The target was the alpha-ketoglutarate-dependent dioxygenase AlkB from an Acidobacteriota bacterium.

Target sequence: MSHQGQLFPTEQVWPDGFVYRPDFLSRTEEAKILEQIQGEMFKAVDFHGYTAKRRAAEYGLAYDFGSQRTTATKAFPEFLLQLRAHVAAFAGLQSSELVEGMILEYPPEAPIGWHRDAPQFGVVAGISLLSSARMRLRPYSAQGKILSVTLESRSIYVLRGSARWQWQHCIAPVERLRYSIVFRTLRQKERTEGSAPA

Starting nanobody, numbered sequentially along its chain: QVQLQESGGGLVQAGGSLRLSCAASGNISSDDEMGWYRQAPGKEREFVAGINSDGPDYADSVKGRFTISRDNAKNTVYLQMNSLKPEDTAVYYCAAFLIDDDDDYWGQGTQVTVSS

A model of the two together, with the target as the first chain:
Amino acid sequence: MSHQGQLFPTEQVWPDGFVYRPDFLSRTEEAKILEQIQGEMFKAVDFHGYTAKRRAAEYGLAYDFGSQRTTATKAFPEFLLQLRAHVAAFAGLQSSELVEGMILEYPPEAPIGWHRDAPQFGVVAGISLLSSARMRLRPYSAQGKILSVTLESRSIYVLRGSARWQWQHCIAPVERLRYSIVFRTLRQKERTEGSAPA
Amino acid sequence: QVQLQESGGGLVQAGGSLRLSCAASGNISSDDEMGWYRQAPGKEREFVAGINSDGPDYADSVKGRFTISRDNAKNTVYLQMNSLKPEDTAVYYCAAFLIDDDDDYWGQGTQVTVSS
């Protein structure tokens, strides 16, 4: 058996801190969540004069880009509290750390453009529902390959570390109605990282 | 296919201002990102500013001094650079990243030199 010239396929290298788990929710769990979503009020997403095709419902904290402040918004409904606990356990967090939640509705052909989440948030976890989407990731620092992952329905992804801070991501236009539920922690600041009151 | 052409670089005294422009040809939508990167001699290329339908984003080192804007009708992105410092000296590259294309697109670069 010759070993010379044999090459294994190059494995795609994912950013440090990116986690993807298919089948995070059962079909029964997904169905219950989708039913509860029908009772929620979605609003158009506007940012700097742009109106996106996706719509959103926000819970817990809202972030205002103009003032760079968080403010309280409507409380998590019970079904989101239960999902938050499941997400927190998966991500190695306490439920109370996931202070911000959002349900996103993607009608057919809706995307979300290249971005990083607002810098006031830390860990990001996203759940896909109803249909799949193509998430794409790229680093900011250099020319490089764009990485792609199919976010299957009932899956979870988590962004922390390099994936959160050194990479941007997008969702390509979806073919069918999709929902996503996103939870975020607040970013840990220097005064919370072992700084003791005097 | 996207082609990018930068302009507006040059020599400027510390504390001065420059405005960079990048004209794009080809199929770019408001959901795609256009942005500016820079590379100083012997250093890796670094992010400066980007803009898409969700708005602008900036590297920490330029926040409050640089402003990115976009004219979608002309497919042109601008970088207004104020309060320039010698450490801003670099080749500035325009880039575009499409939400449904695996390739990234880059301009030739334009030199910005900030003298003390």

All structures and outcomes described here were predicted by a model rather than measured, and real binding may differ.

## Trial 1: N52D

The CDR2 substitution N52D reduced predicted binding relative to the starting design, which served as the reference. Asparagine had formed a hydrogen bond to the backbone of target W114, whereas the aspartate variant could not be placed reliably. Unlike asparagine, a charged aspartate side chain cannot donate a hydrogen bond, which may have mattered here.

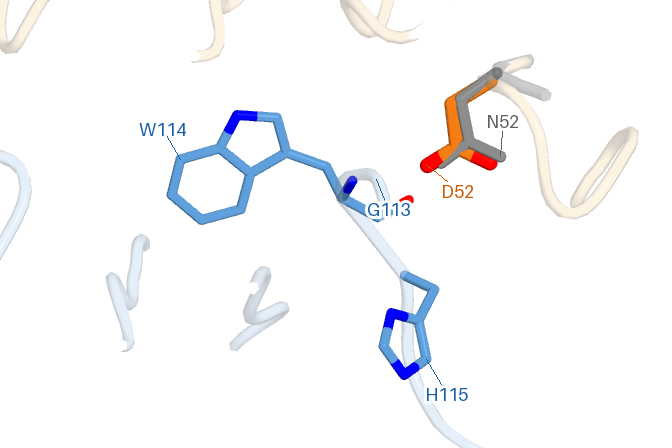
N52D overlaid on the reference pose, with the old side chain gray, the new one orange, and target G113, W114 and H115 blue. The close-ups each come from a single predicted structure, whose polar contacts are dashed; the text counts only contacts that most of the models share.

## Trial 2: F97E

Predicted affinity fell sharply with F97E in CDR3. Phenylalanine had rested against target W114 and R138 and made a backbone hydrogen bond to W114. With glutamate, no dependable complex emerged, plausibly because a carboxylate was a poor replacement for a broad nonpolar surface.

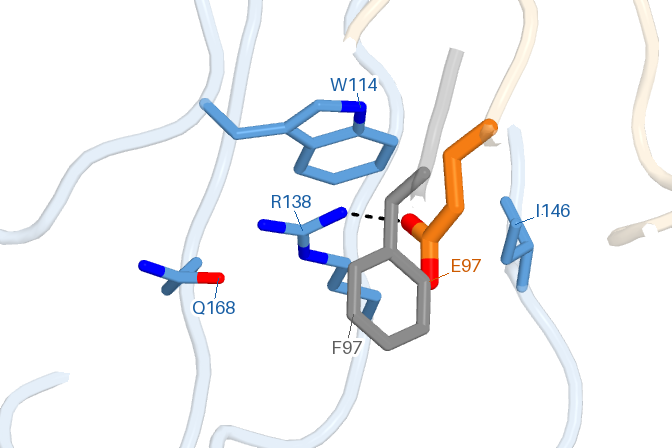
F97E beside target W114, R138, I146 and Q168.

## Trial 3: E33V

E33V, in CDR1, was expected to hurt binding. Glutamate had lain against target W114 and hydrogen-bonded to Q168, but the valine variant's placement was uncertain. The short, branched side chain may have been unable to reach these partners.

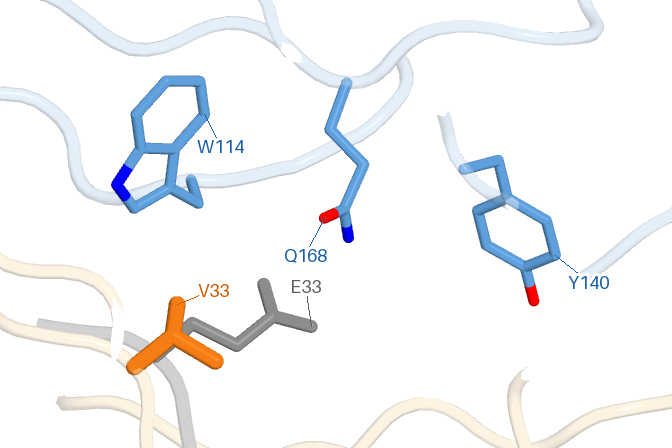
E33V near target W114, Y140 and Q168.

## Trial 4: D102P

With D102P in CDR3, predicted binding was reduced. Aspartate had formed a salt bridge with target R136, and the model found no convincing arrangement for the variant. Proline both removes the charge and restricts the backbone, so either effect could have contributed.

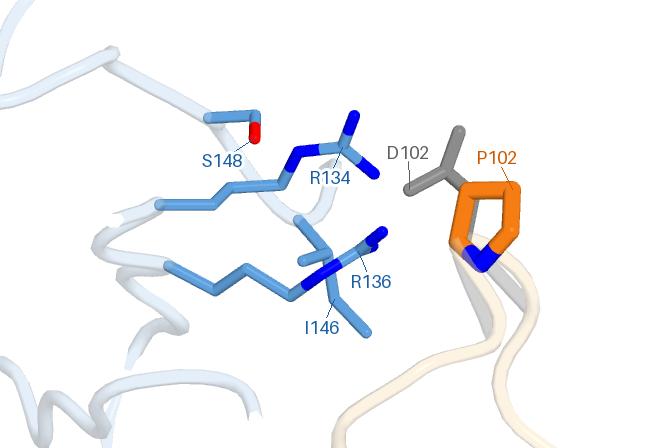
D102P with target R134, R136, I146 and S148.

## Trial 5: D31V

Predicted affinity fell with the CDR1 substitution D31V. Aspartate had contacted target P111, while valine left the binding geometry unresolved. Valine could in principle also pack against proline, so the old contact did not explain the result.

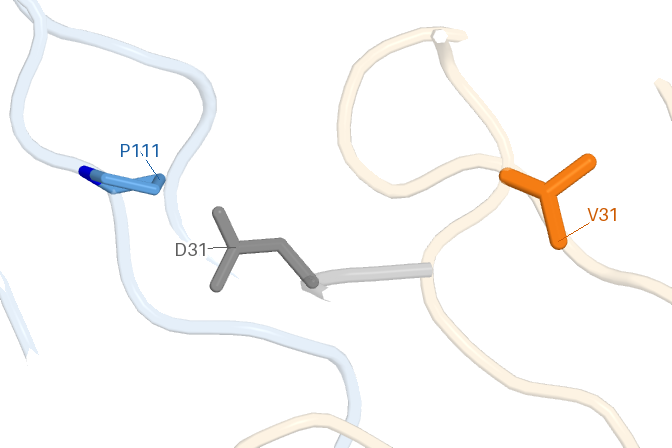
D31V overlaid on the reference pose beside target P111.

## Trial 6: N52S

N52S improved predicted binding and became part of the reference. Serine kept the hydrogen bond to the backbone of target W114. Elsewhere, binder E33 gained a salt bridge with target R138, binder Y37 met target A142, and binder D54 hydrogen-bonded to the backbone of target G113, although binder F97 lost its packing against target W114. A smaller neutral side chain may have let the surrounding residues settle more favorably.

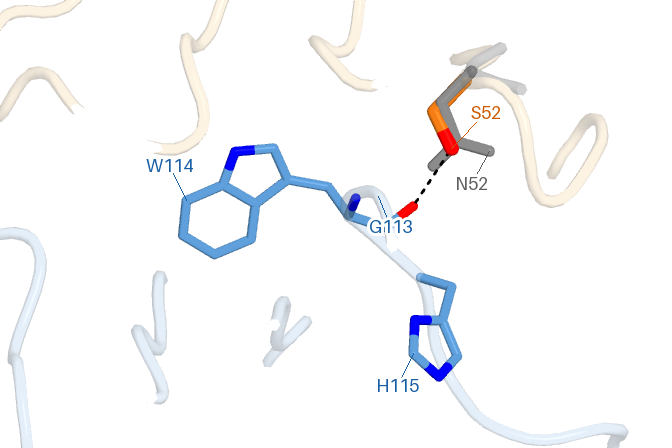
N52S alongside target G113, W114 and H115.

## Trial 7: E33Y

Predicted affinity rose greatly with E33Y, and the reference became N52S+E33Y. Tyrosine gave up glutamate's salt bridge with target R138 and hydrogen bond to Q168, but packed against both W114 and Q168. Given the valine result, this site appeared to reward reach and a broad aromatic face.

Binder S30 and D31 also gained contact with target Y50, including a hydrogen bond from D31. Hydrogen bonds were lost from binder Y37 to target R138, and from binder S52 and D54 to the target backbone, suggesting that the new fit outweighed them.

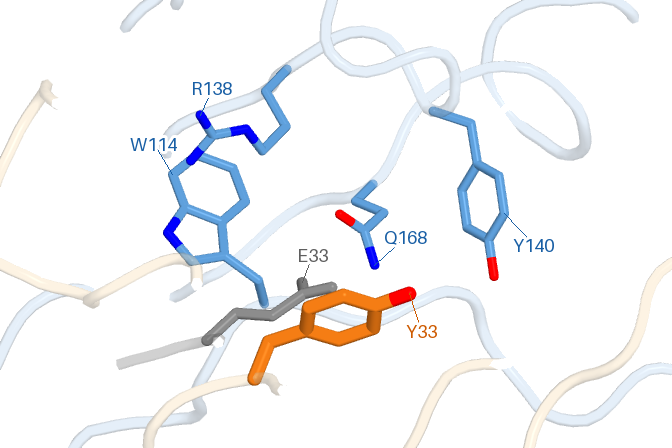
E33Y among target W114, R138, Y140 and Q168.

## Trial 8: S53D

S53D, in CDR2, reduced predicted binding. Serine had touched target F47 and hydrogen-bonded to target R54. Aspartate instead contacted target Y50, made a salt bridge and a backbone hydrogen bond with R54, and hydrogen-bonded to the backbone of G113. These attractive-looking contacts did not account for the decline, though stripping water from a carboxylate can be costly.

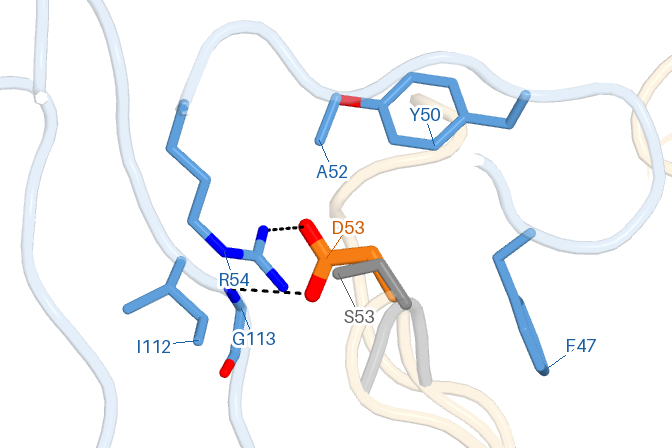
S53D with nearby target residues, including F47, Y50, R54 and G113.

## Trial 9: D57H

The CDR2 substitution D57H was expected to hurt binding severely. Aspartate had made a salt bridge with target R116 and a hydrogen bond to Y140, and the histidine variant had no trustworthy placement. A bulkier, mostly neutral ring probably could not replace an acid beside the arginine.

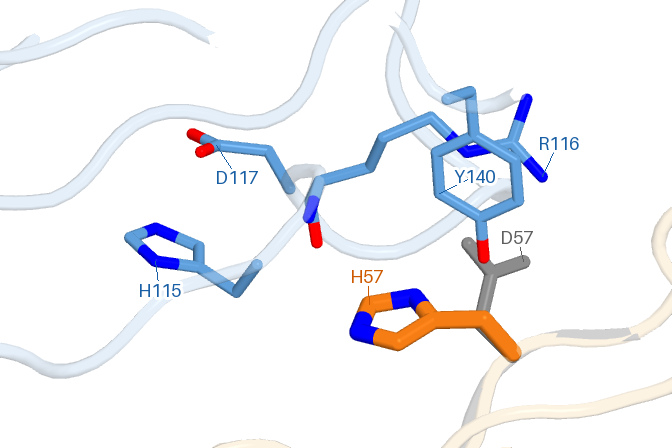
D57H overlaid on the reference pose near target H115, R116, D117 and Y140.

## Trial 10: S52N

Predicted affinity fell when S52N restored the original asparagine. In this reference, serine only grazed target F47, W114 and H115. Asparagine hydrogen-bonded to the W114 backbone, and a close approach between the negative charges of binder D54 and target D117 disappeared. Neither change explained the outcome, but serine had now been favored with either glutamate or tyrosine at binder position 33.

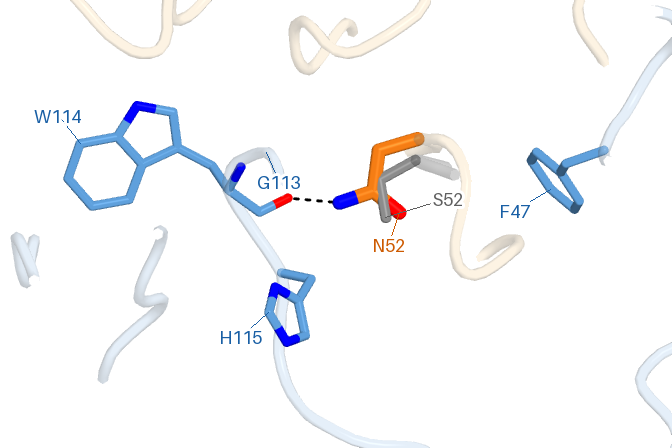
S52N beside target F47, G113, W114 and H115.

## Trial 11: S53V

Predicted binding was reduced by S53V. Valine preserved the contact with target F47 but lost serine's hydrogen bond to target R54. Together with the aspartate result, this suggested a preference for a small, polar, uncharged side chain.

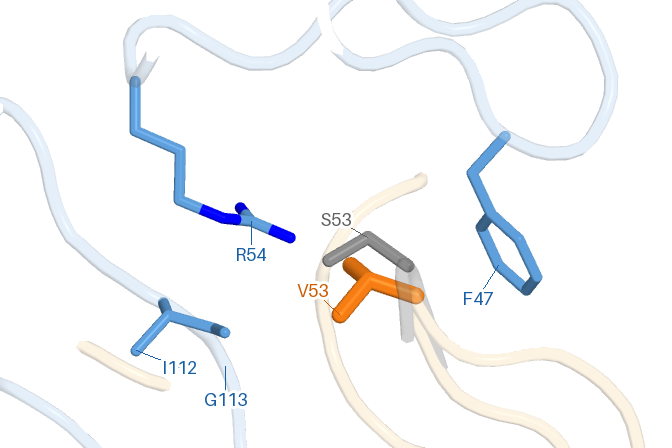
S53V near target F47, R54, I112 and G113.

## Trial 12: G55F

G55F, in CDR2, was expected to help binding and was carried into the reference. Glycine had scarcely reached target F65, whereas phenylalanine nestled against Y63, F65 and A118. The ring probably exploited a largely nonpolar patch that glycine had left uncovered.

Binder S52 also gained contact with target G113 and recovered its hydrogen bond to the W114 backbone. The like-charge approach of binder D54 to target D117 was relieved, while binder Y37 lost a hydrogen bond to the backbone of target Y140.

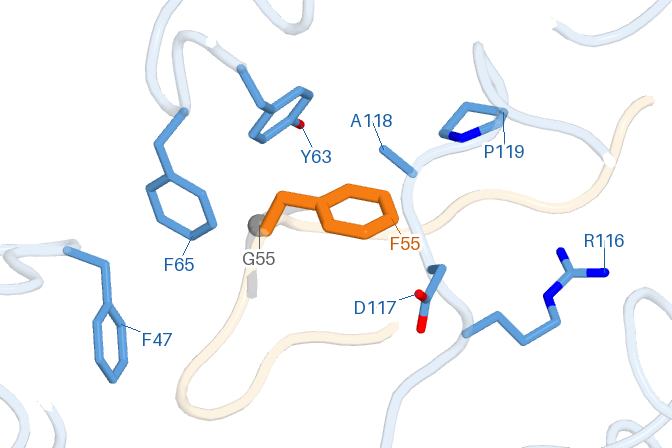
G55F with surrounding target residues, including Y63, F65 and A118.

## Trial 13: D101E

D101E in CDR3 left predicted binding essentially unchanged and was not kept. Aspartate had only brushed target R136, while glutamate made a backbone hydrogen bond to it. Binder S53 lost a hydrogen bond to target R54, and binder P56 lost its packing against target F65, so gains and losses may have cancelled.

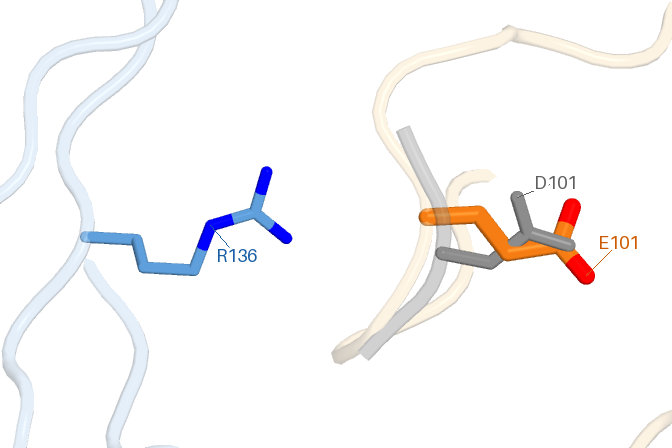
D101E next to target R136.

## Trial 14: F97M

Predicted affinity held about steady with F97M, so the reference retained phenylalanine. The ring had packed against target W114, R138 and A142, and methionine kept only the R138 contact. Set against the glutamate result in the starting design, this suggested that nonpolar bulk mattered more than aromaticity.

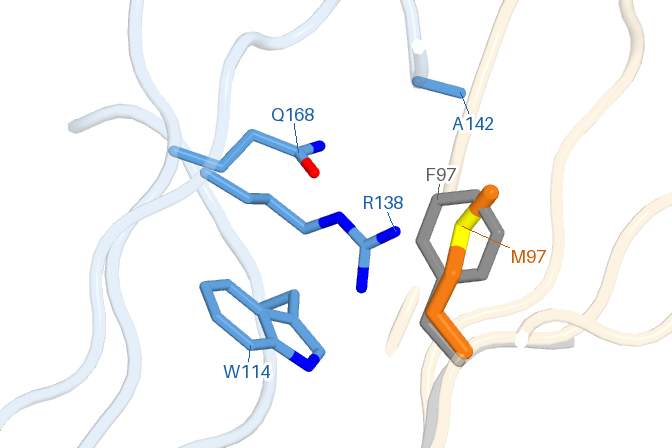
F97M among target W114, R138, A142 and Q168.

## Trial 15: I51S

The CDR2 substitution I51S made little difference to predicted binding and was not adopted. Isoleucine had leaned on target H48, whereas serine had no consistent partner on the target. That contact apparently contributed little.

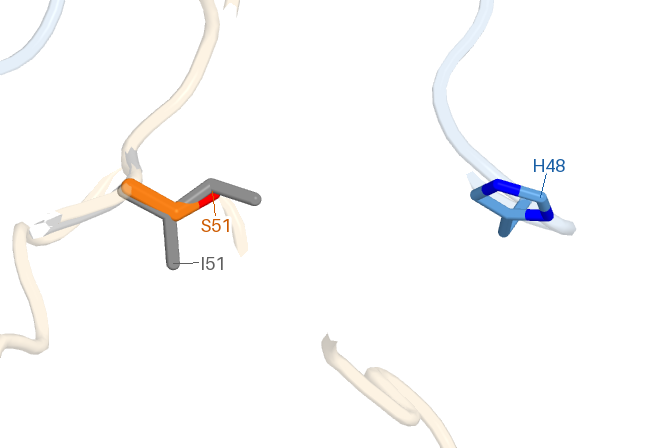
I51S beside target H48.

## The final design and the target's preferences

The best design was E33Y+N52S+G55F. Its interface was modelled with confidence, and its predicted binding was greatly improved over the start.

Final sequence: QVQLQESGGGLVQAGGSLRLSCAASGNISSDDYMGWYRQAPGKEREFVAGISSDFPDYADSVKGRFTISRDNAKNTVYLQMNSLKPEDTAVYYCAAFLIDDDDDYWGQGTQVTVSS

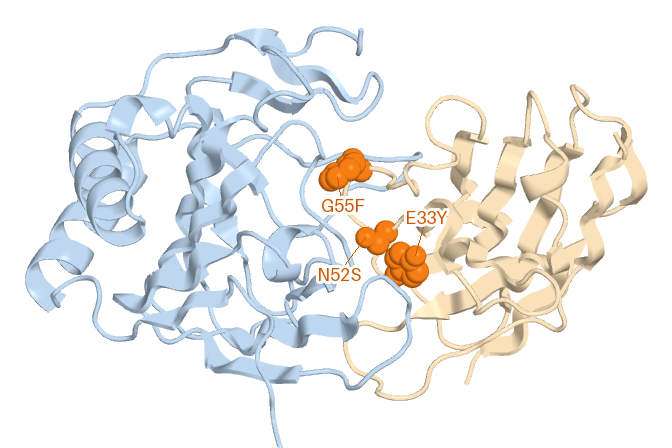
The whole final complex, with the target pale blue, the binder pale orange, and the side chains that differ from the start as orange spheres.

The predictions favored aromatic side chains at binder positions 33 and 55: tyrosine against target W114 and Q168, and phenylalanine against target Y63, F65 and A118. Binder position 97, beside target R138, suited a large nonpolar residue, either phenylalanine or methionine. Small, neutral serine was preferred at binder position 52, along the backbone of target W114, and at position 53, near target R54.

Aspartate was favored at binder position 57, opposite target R116, and at position 102, opposite target R136. It was also worth keeping at position 31, near target Y50 and P111, although each of these sites was tested with only one replacement. Binder positions 51 and 101 tolerated the substitutions tried.

The predictions argued against acids at binder positions 52, 53 and 97, asparagine at 52, valine at 31, 33 and 53, histidine at 57, and proline at 102. Added hydrogen bonds or salt bridges were no assurance of higher predicted affinity. The favored binder covered the target's aromatic surfaces, kept serines in the middle of CDR2, and preserved the acids facing target R116 and R136.